Biochemist: The target is the carph-isopro domain-containing protein from Sphingomonas profundi: MASGLPLFTRFGGIRPMAKTLGEASSNVQDWKRRRRIPTSKQPKVLEIGNRIGLNLTAEDVMFPFPEDRPADHARKPHPDFGDMEPAR

The starting nanobody, numbered sequentially along its chain, is: QVQLQESGGGLVQAGGSLRLSCAVSGSTSGIIAHGWYRQAPGKQREFVASIYSGDGTNYRDSVKGRFTISRDNAKNTVYLQMNSLKPEDTAVYYCNAVKLKSSSSVNLDEYWGQGTQVTVSS

The predicted pose of the binder on its target:
């Protein structure tokens, strides 16, 4: 089910994302080229994305391309992380 | 200020269709998204569908393939086409608008209509 689509694709592409966020398209294009959302913009992306029903996690915004997630940041339910129950 | 007025609700038999309209007026510049939500008696209001810039849409899983959100910018109207209606779709349906106050922050205004009743009889 969760195929790990890039965040930009989940927002419908560069231009729709830019308009939805109130950003210049060139800014969003730069974010895609750099493969990251600037830290100062991440709260807006998360809030607006979830207001329009994308069901984003902070990790989705921190790593817009899922393949860029470090292994220790991968969101897997893991009993070995046990100091943080409940899982997820 | 943004004003929203829903219409098109009513009583319909299961399997039937309705088209809801949401007329949008007032200061509409800065609106980034519209949505439809619904609330059945004794339940929490739940997301149904949204439409945002670039005609991006999103749907609650239980309505995918049956409901379609659309927008007519010339009429400043948002629609929810509801097909294959089921008794569990019975609710008051609300449209909303989300307006971005500032591009430099997450300051959002939300505006809501008063709702339109949809009743699906079996």
């Amino acid at each position: 089910m969760a195929s790990g689509l890039p965040l930009f694709t989940r927002f419908g592409g560069i231009r729709p994302m830019a308009k939805t966020l109130g950003e210049a398209s060139s800014n969003v294009q730069d974010w895609k080229r750099r493969r990251r959302i600037p830290t100062s913009k991440q709260p807006k992306v998360l809030e607006i994305g979830n207001r329009i029903g994308l069901n984003l996690t902070a990790e989705d915004v921190m790593f817009p391309f899922p393949e860029d997630r470090p292994a220790d940041h991968a969101r897997k339910p893991h009993p070995d992380f046990g100091d943080m129950e409940p899982a997820r | 200020q943004v004003q929203l007025q829903e219409s098109g609700g009513g009583l319909v038999q299961a399997g039937g269709s309705l088209r809801l309209s949401c007329a949008v007026s007032g200061s509409t510049s800065g609106i980034i998204a519209h949505g439809w939500y619904r609330q059945a008696p004794g339940k929490q209001r739940e997301f149904v569908a949204s439409i945002y810039s670039g005609d991006g849409t999103n749907y609650r899983d239980s309505v995918k393939g049956r409901f379609t959100i659309s927008r007519d910018n010339a009429k400043n109207t948002v629609y929810l086409q509801m097909n294959s209606l089921k008794p569990e779709d019975t609710a008051v349906y609300y449209c909303n608008a989300v307006k971005l106050k500032s591009s430099s922050s997450v300051n959002l205004d939300e505006y809501w209509g008063q709702g339109t009743q949809v009743t699906v009889s079996s």

Structural biologist: Each substitution's effect is inferred from a modelled interface, so structures and outcomes alike are computed, not measured.

Biochemist: What does Y52→L/G56→T/N107→D do to the nanobody?

Structural biologist: Predicted affinity rises sharply, and this candidate becomes the template, the design we build on. The starting nanobody has no reliable placement on the target. Now L52 in CDR2 lies against target F11 and L54, a hydrophobic pair well suited to leucine. Nearby, binder T56 grazes target T9 and R10, while D107 in CDR3 makes no lasting contact. The three substitutions arrive together, so none can take the credit alone.

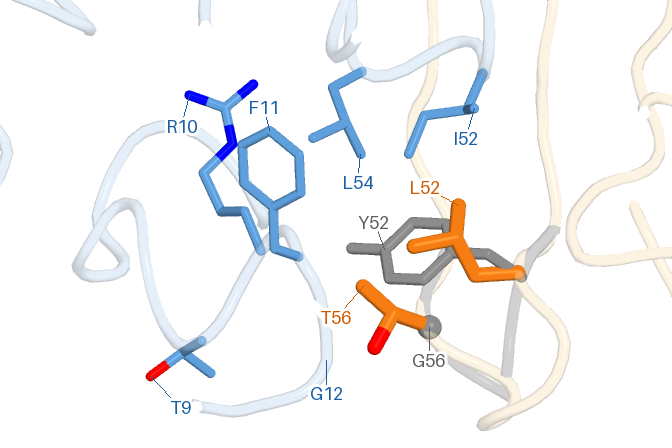
Y52→L/G56→T near target T9, R10, F11 and L54, with old side chains gray, new ones orange and target residues blue. Here and below, any dashes link polar atoms that lie close in one sampled model; the text counts only contacts that most of the models share.

Biochemist: How does A33→V/L52→I/L108→V compare with that template?

Structural biologist: It scores below it. In CDR1, V33 meets target I52 as alanine does. The binder's new I52 keeps target F11 but trades L54 for the target's own I52. In CDR3, V108 still touches target R51 but lacks leucine's backbone hydrogen bond to it. The nanobody also shifts, which makes the cause hard to locate.

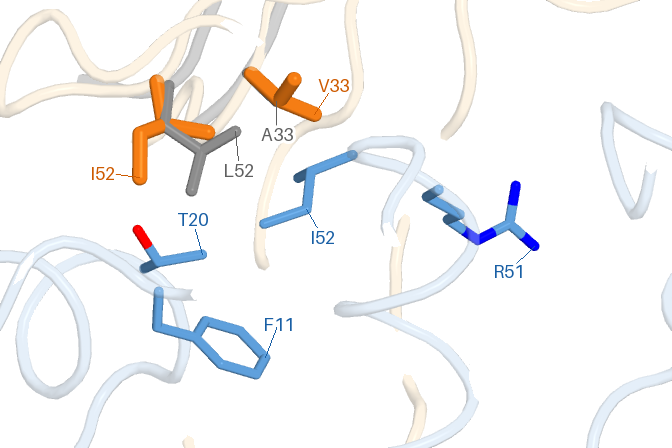
L52→I and A33→V with target F11, T20, R51 and I52.

Biochemist: And I32→V/S50→L?

Structural biologist: Predicted binding is far weaker, with no dependable pose. In the template, I32 in CDR1 rests on target I52, and S50 in CDR2 hydrogen-bonds to the backbone of target G53. Leucine has no hydroxyl and may be too bulky so close to the target's main chain, though shortening I32 could also contribute.

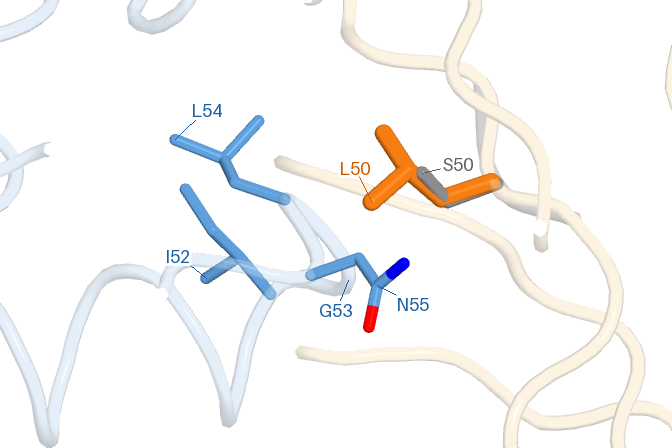
S50→L beside target I52, G53, L54 and N55.

Biochemist: What about T56→Q/V106→I?

Structural biologist: That candidate is a poorer predicted binder. Q56 reaches target G12 in place of threonine's light contacts with T9 and R10, but I106 in CDR3 loses valine's packing on target K44 and I48. The pose moves too. A larger hydrophobic side chain does not necessarily make more contact.

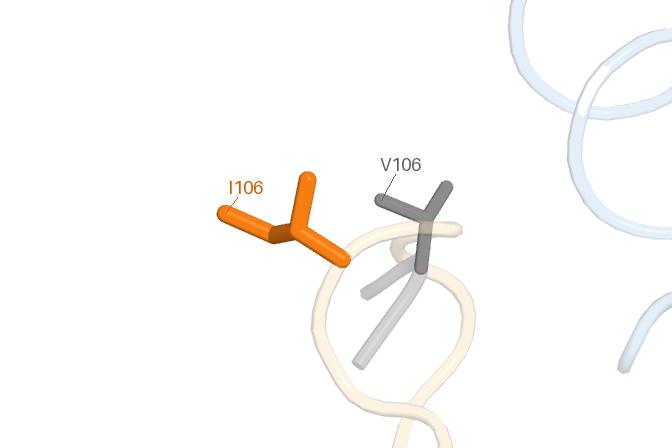
V106→I in the binder.

Biochemist: What happens with N58→D/L100→Q/S105→A?

Structural biologist: Predicted affinity is about unchanged, so the template stays. In CDR2, position 58 exchanges packing on target L54 for a salt bridge with target R10. In CDR3, Q100 hydrogen-bonds to the backbone of target K19 and T20, where leucine packs, and A105 loses serine's faint contact with target G22. The polar gains may simply offset the lost packing.

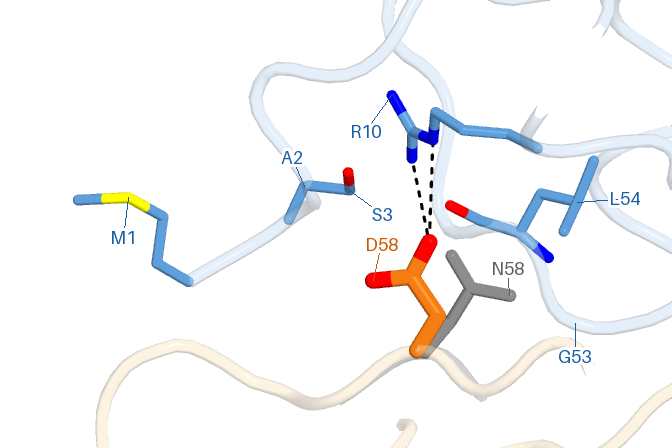
N58→D with target M1, R10, G53 and L54.

Biochemist: How does S50→L/V106→A fare?

Structural biologist: It scores far below the template and cannot be placed with confidence. Leucine removes the hydroxyl that bonds to target G53, and alanine trims the side chain lying on target K44 and I48. Both candidates carrying S50→L lose their pose, which casts suspicion on it, although neither tests it alone.

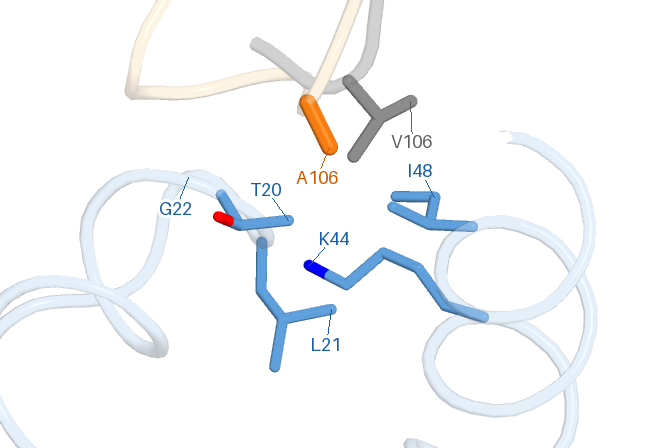
V106→A near target T20, L21, G22, K44 and I48.

Biochemist: And L52→M by itself?

Structural biologist: Predicted affinity falls steeply. Methionine keeps target F11 but swaps target L54 for I52. As the nanobody shifts, it gains contacts with target T20, G12 and R51, while binder S50 leaves target G53 and framework F47 leaves target N55. Hydrophobicity alone seems insufficient at position 52; leucine's shape probably matters.

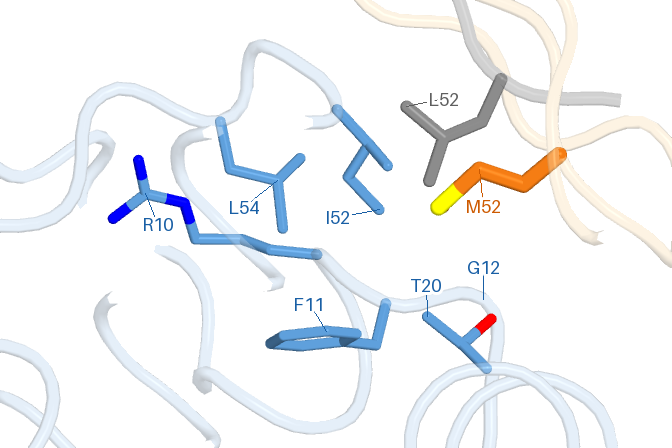
L52→M among target F11, G12, T20, I52 and L54.

Biochemist: What does L108→V do alone?

Structural biologist: It makes a much poorer predicted binder. Valine still lies against target R51, but the backbone hydrogen bond to that residue disappears, and in the shifted pose binder S50 loses its bond to target G53. Being shorter and branched nearer the backbone, valine may seat this part of CDR3 less well.

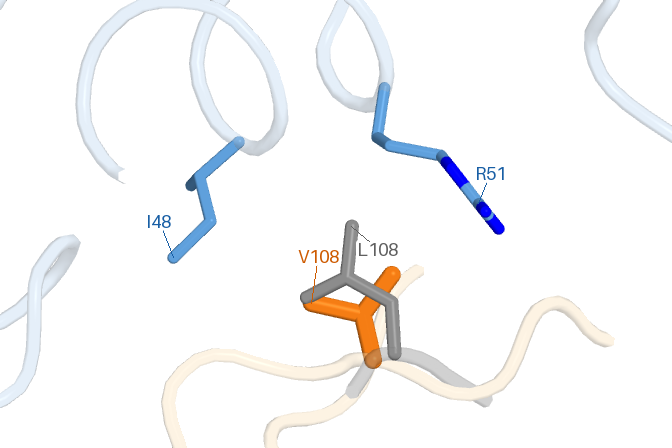
L108→V beside target I48 and R51.

Biochemist: What about V98→Y/S104→K, both in CDR3?

Structural biologist: Predicted binding is weaker. Y98 retains valine's contact with target I52 and adds a hydrogen bond to the backbone of target R51, while K104 loses serine's glancing contact with target G22. The pose shifts, perhaps to accommodate the ring, but these contacts do not clearly explain the decline.

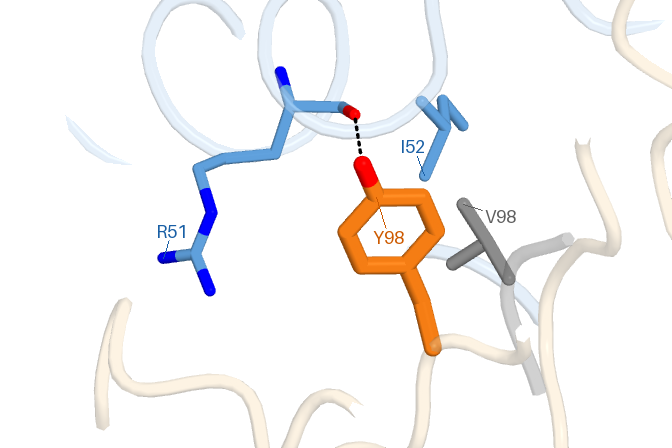
V98→Y with target R51 and I52.

Biochemist: How does N58→I/K99→R fare?

Structural biologist: It scores above the template and replaces it. Where asparagine touches target L54, I58 spans target I52 and L54, a good hydrophobic match. Position 99 in CDR3 has no stable contact either way, so I58 is the likelier cause, though it is not isolated.

The nanobody also moves. Its I32 meets target T20, framework Y37 hydrogen-bonds to the backbone of target R51, and S50 transfers its bond from target G53 to I52. That transfer also occurs in candidates with weaker predicted binding, so it cannot explain the gain by itself.

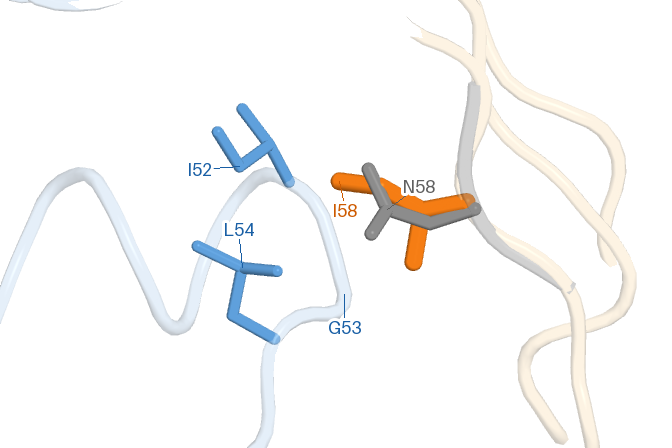
N58→I beside target I52, G53 and L54.

Biochemist: And G54→A on that template?

Structural biologist: Predicted binding is stronger, and this becomes the template. Glycine at this CDR2 position only brushes target K19, whereas alanine rests against target P16. Its methyl group suits proline's nonpolar ring, and it may also make the loop less flexible.

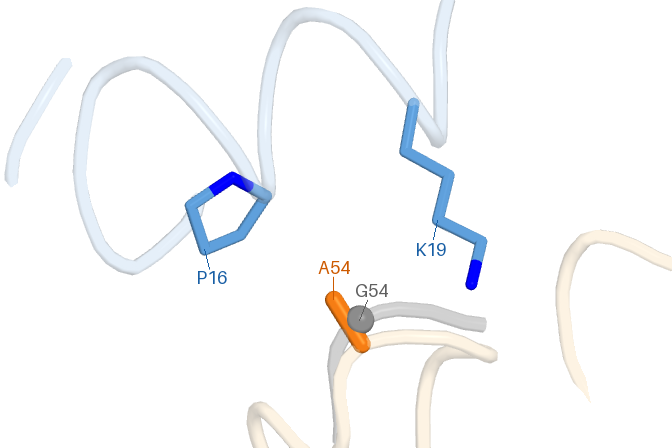
G54→A with target P16 and K19.

Biochemist: What happens with I58→V?

Structural biologist: Predicted affinity falls a long way. In the current template, I58 covers target I52, G53 and L54; valine reaches only L54. Binder T56 also loses the packing and hydrogen bond it now makes with target F11. Removing a single carbon apparently loosens the neighbouring part of CDR2 as well.

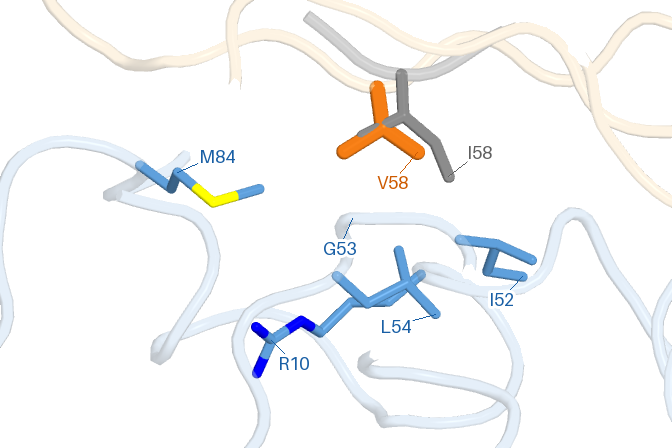
I58→V near target R10, I52, G53 and L54.

Biochemist: What about I32→F/A54→F/L108→P?

Structural biologist: This candidate scores far below the template. F32 extends from target T20 to I48 and I52, F54 adds target R15 to P16, and P108 keeps target I48 and R51 while gaining a backbone hydrogen bond to R51. Against those and other gains, binder A33 leaves target I52, binder T56 loses target F11, and binder D107 approaches the like-charged target E47. The new residues may make their contacts at the expense of the existing fit.

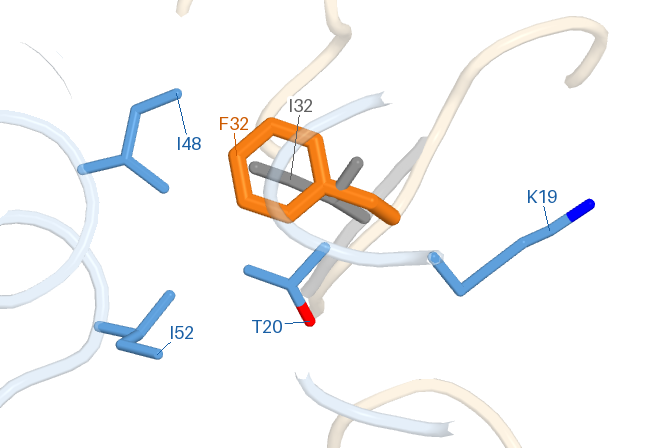
I32→F among target K19, T20, I48 and I52.

Biochemist: And L52→V?

Structural biologist: Predicted binding is much weaker. Both side chains touch target I52, but with valine, binder T56 again loses its packing and hydrogen bond to target F11. Since methionine also fares badly here, I infer that CDR2 needs leucine's particular combination of reach and branching.

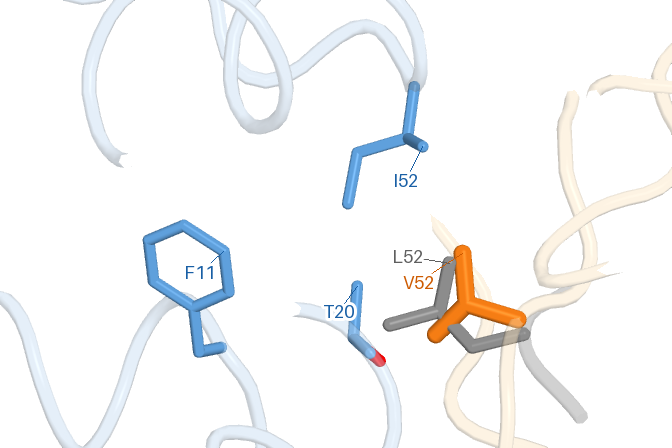
L52→V with target F11, T20 and I52.

Biochemist: How does I32→Q/S50→W/L108→Y compare?

Structural biologist: It is a far poorer predicted binder, with no convincing placement. Glutamine puts a polar group where isoleucine meets target T20, tryptophan replaces the small serine bonded to the backbone of target I52, and tyrosine enlarges the residue on target I48 and R51. Crowding at position 50 would agree with the S50→L candidates, but any of the three could contribute.

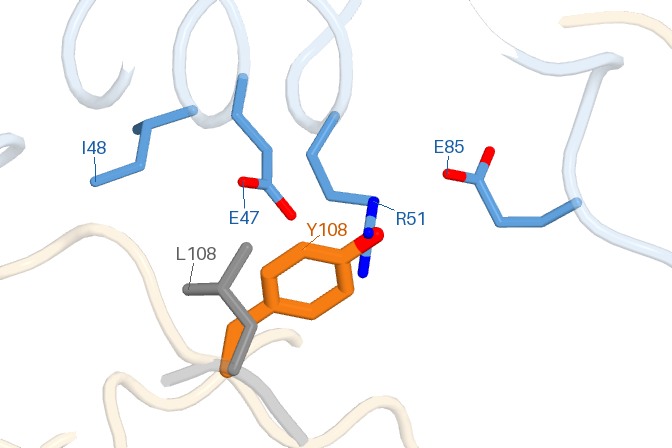
L108→Y near target E47, I48, R51 and E85.

Biochemist: What does I58→L do?

Structural biologist: Predicted affinity falls, though less than with valine. Leucine keeps target I52 and L54 but misses G53. It is the same size as isoleucine, so the position of the branch probably determines how closely it follows this stretch of the target.

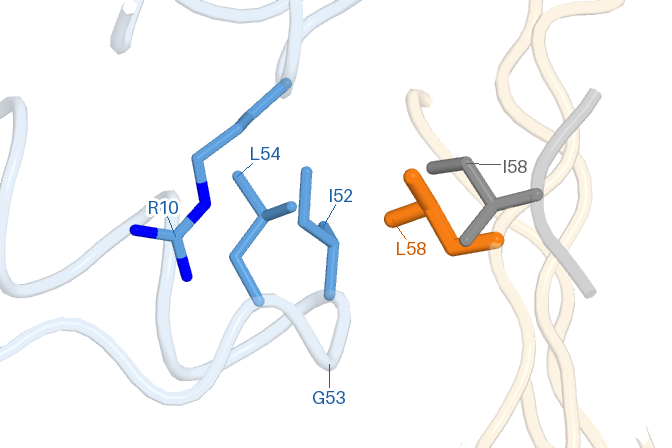
I58→L beside target R10, I52, G53 and L54.

Biochemist: And S53→T/T56→S/L100→F?

Structural biologist: That scores far below the template, and the pose shifts. T53 in CDR2 loses serine's slight contact with target K19. S56 only skims target F11, G12 and P16, without threonine's hydrogen bond to the F11 backbone; threonine's methyl may help position the hydroxyl. F100 settles on target I48 in place of leucine's scattered light contacts, while binder S103 loses target G22 and K44, and binder V106 loses target E47. Either loop could be responsible.

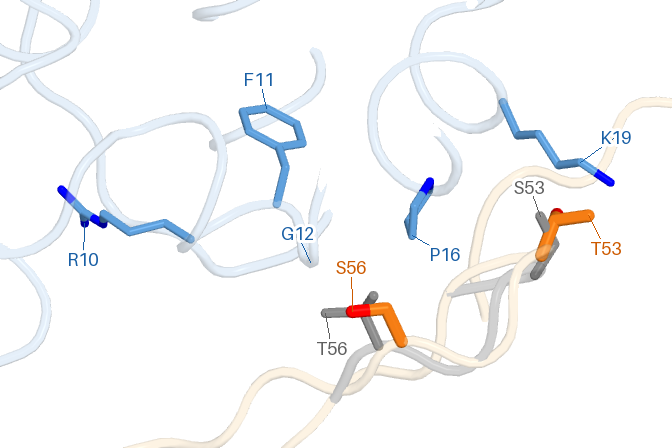
T56→S and S53→T with target F11, G12, P16 and K19.

Biochemist: What happens with A54→R/E110→R?

Structural biologist: Predicted binding is far weaker, and no reliable pose emerges. In the template, E110 in CDR3 lies against target R51 and forms a salt bridge with it. Arginine would turn that attraction into repulsion, while R54 puts a long, charged side chain where a methyl meets target P16. Their effects cannot be separated here.

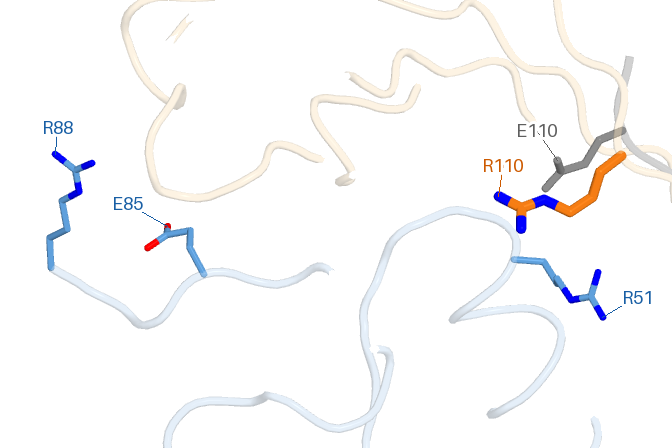
E110→R near target R51, E85 and R88.

Biochemist: What about S53→Y/E110→Y?

Structural biologist: Predicted affinity falls sharply, again leaving the placement uncertain. Y110 cannot form the salt bridge with target R51, and Y53 adds a large ring where serine grazes target K19. Both candidates lacking E110 fare badly, which suggests its charge matters, but each also enlarges a CDR2 residue.

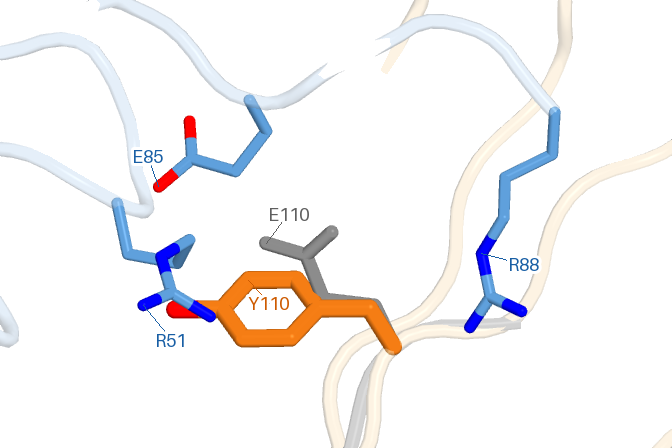
E110→Y with target R51, E85 and R88.

Biochemist: Which design is best overall?

Structural biologist: The template carrying Y52→L/G54→A/G56→T/N58→I/K99→R/N107→D. It is a far better predicted binder than the start, with a confidently modelled interface. Its sequence is: QVQLQESGGGLVQAGGSLRLSCAVSGSTSGIIAHGWYRQAPGKQREFVASILSADTTIYRDSVKGRFTISRDNAKNTVYLQMNSLKPEDTAVYYCNAVRLKSSSSVDLDEYWGQGTQVTVSS

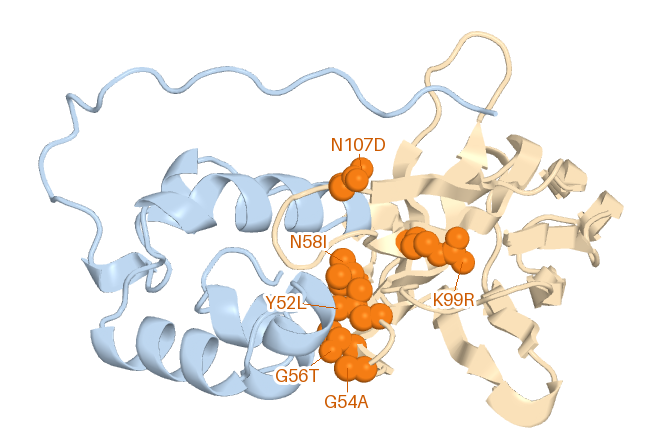
The whole final complex, with the target pale blue, the binder pale orange and side chains that differ from the start as orange spheres.

Biochemist: So what does this target want from a binder?

Structural biologist: The predictions favor closely fitted aliphatic side chains around target I52, G53 and L54, especially leucine at binder position 52 and isoleucine at 58, with A33 and framework F47 alongside. They favor alanine at 54 against target P16, and appear to prefer threonine at 56 and serine at 50, whose hydroxyls can bond to the target backbone at F11 and I52.

Target R51 is the other focus. Binder V98, L108 and E110 pack around it, E110 supplies the opposite charge, and framework Y37 bonds to its backbone. Binder I32, S103 and V106 extend the interface over target T20, G22, K44 and E47.

The clearest things to avoid are methionine or valine at 52, valine or leucine at 58, and valine at 108, since each alone lowers predicted affinity. Bulk at 50 and loss of the acid at 110 also look unfavorable, though that evidence comes from combined substitutions. Throughout, the predictions favor side-chain shapes that preserve neighbouring contacts over those that simply touch more of the target.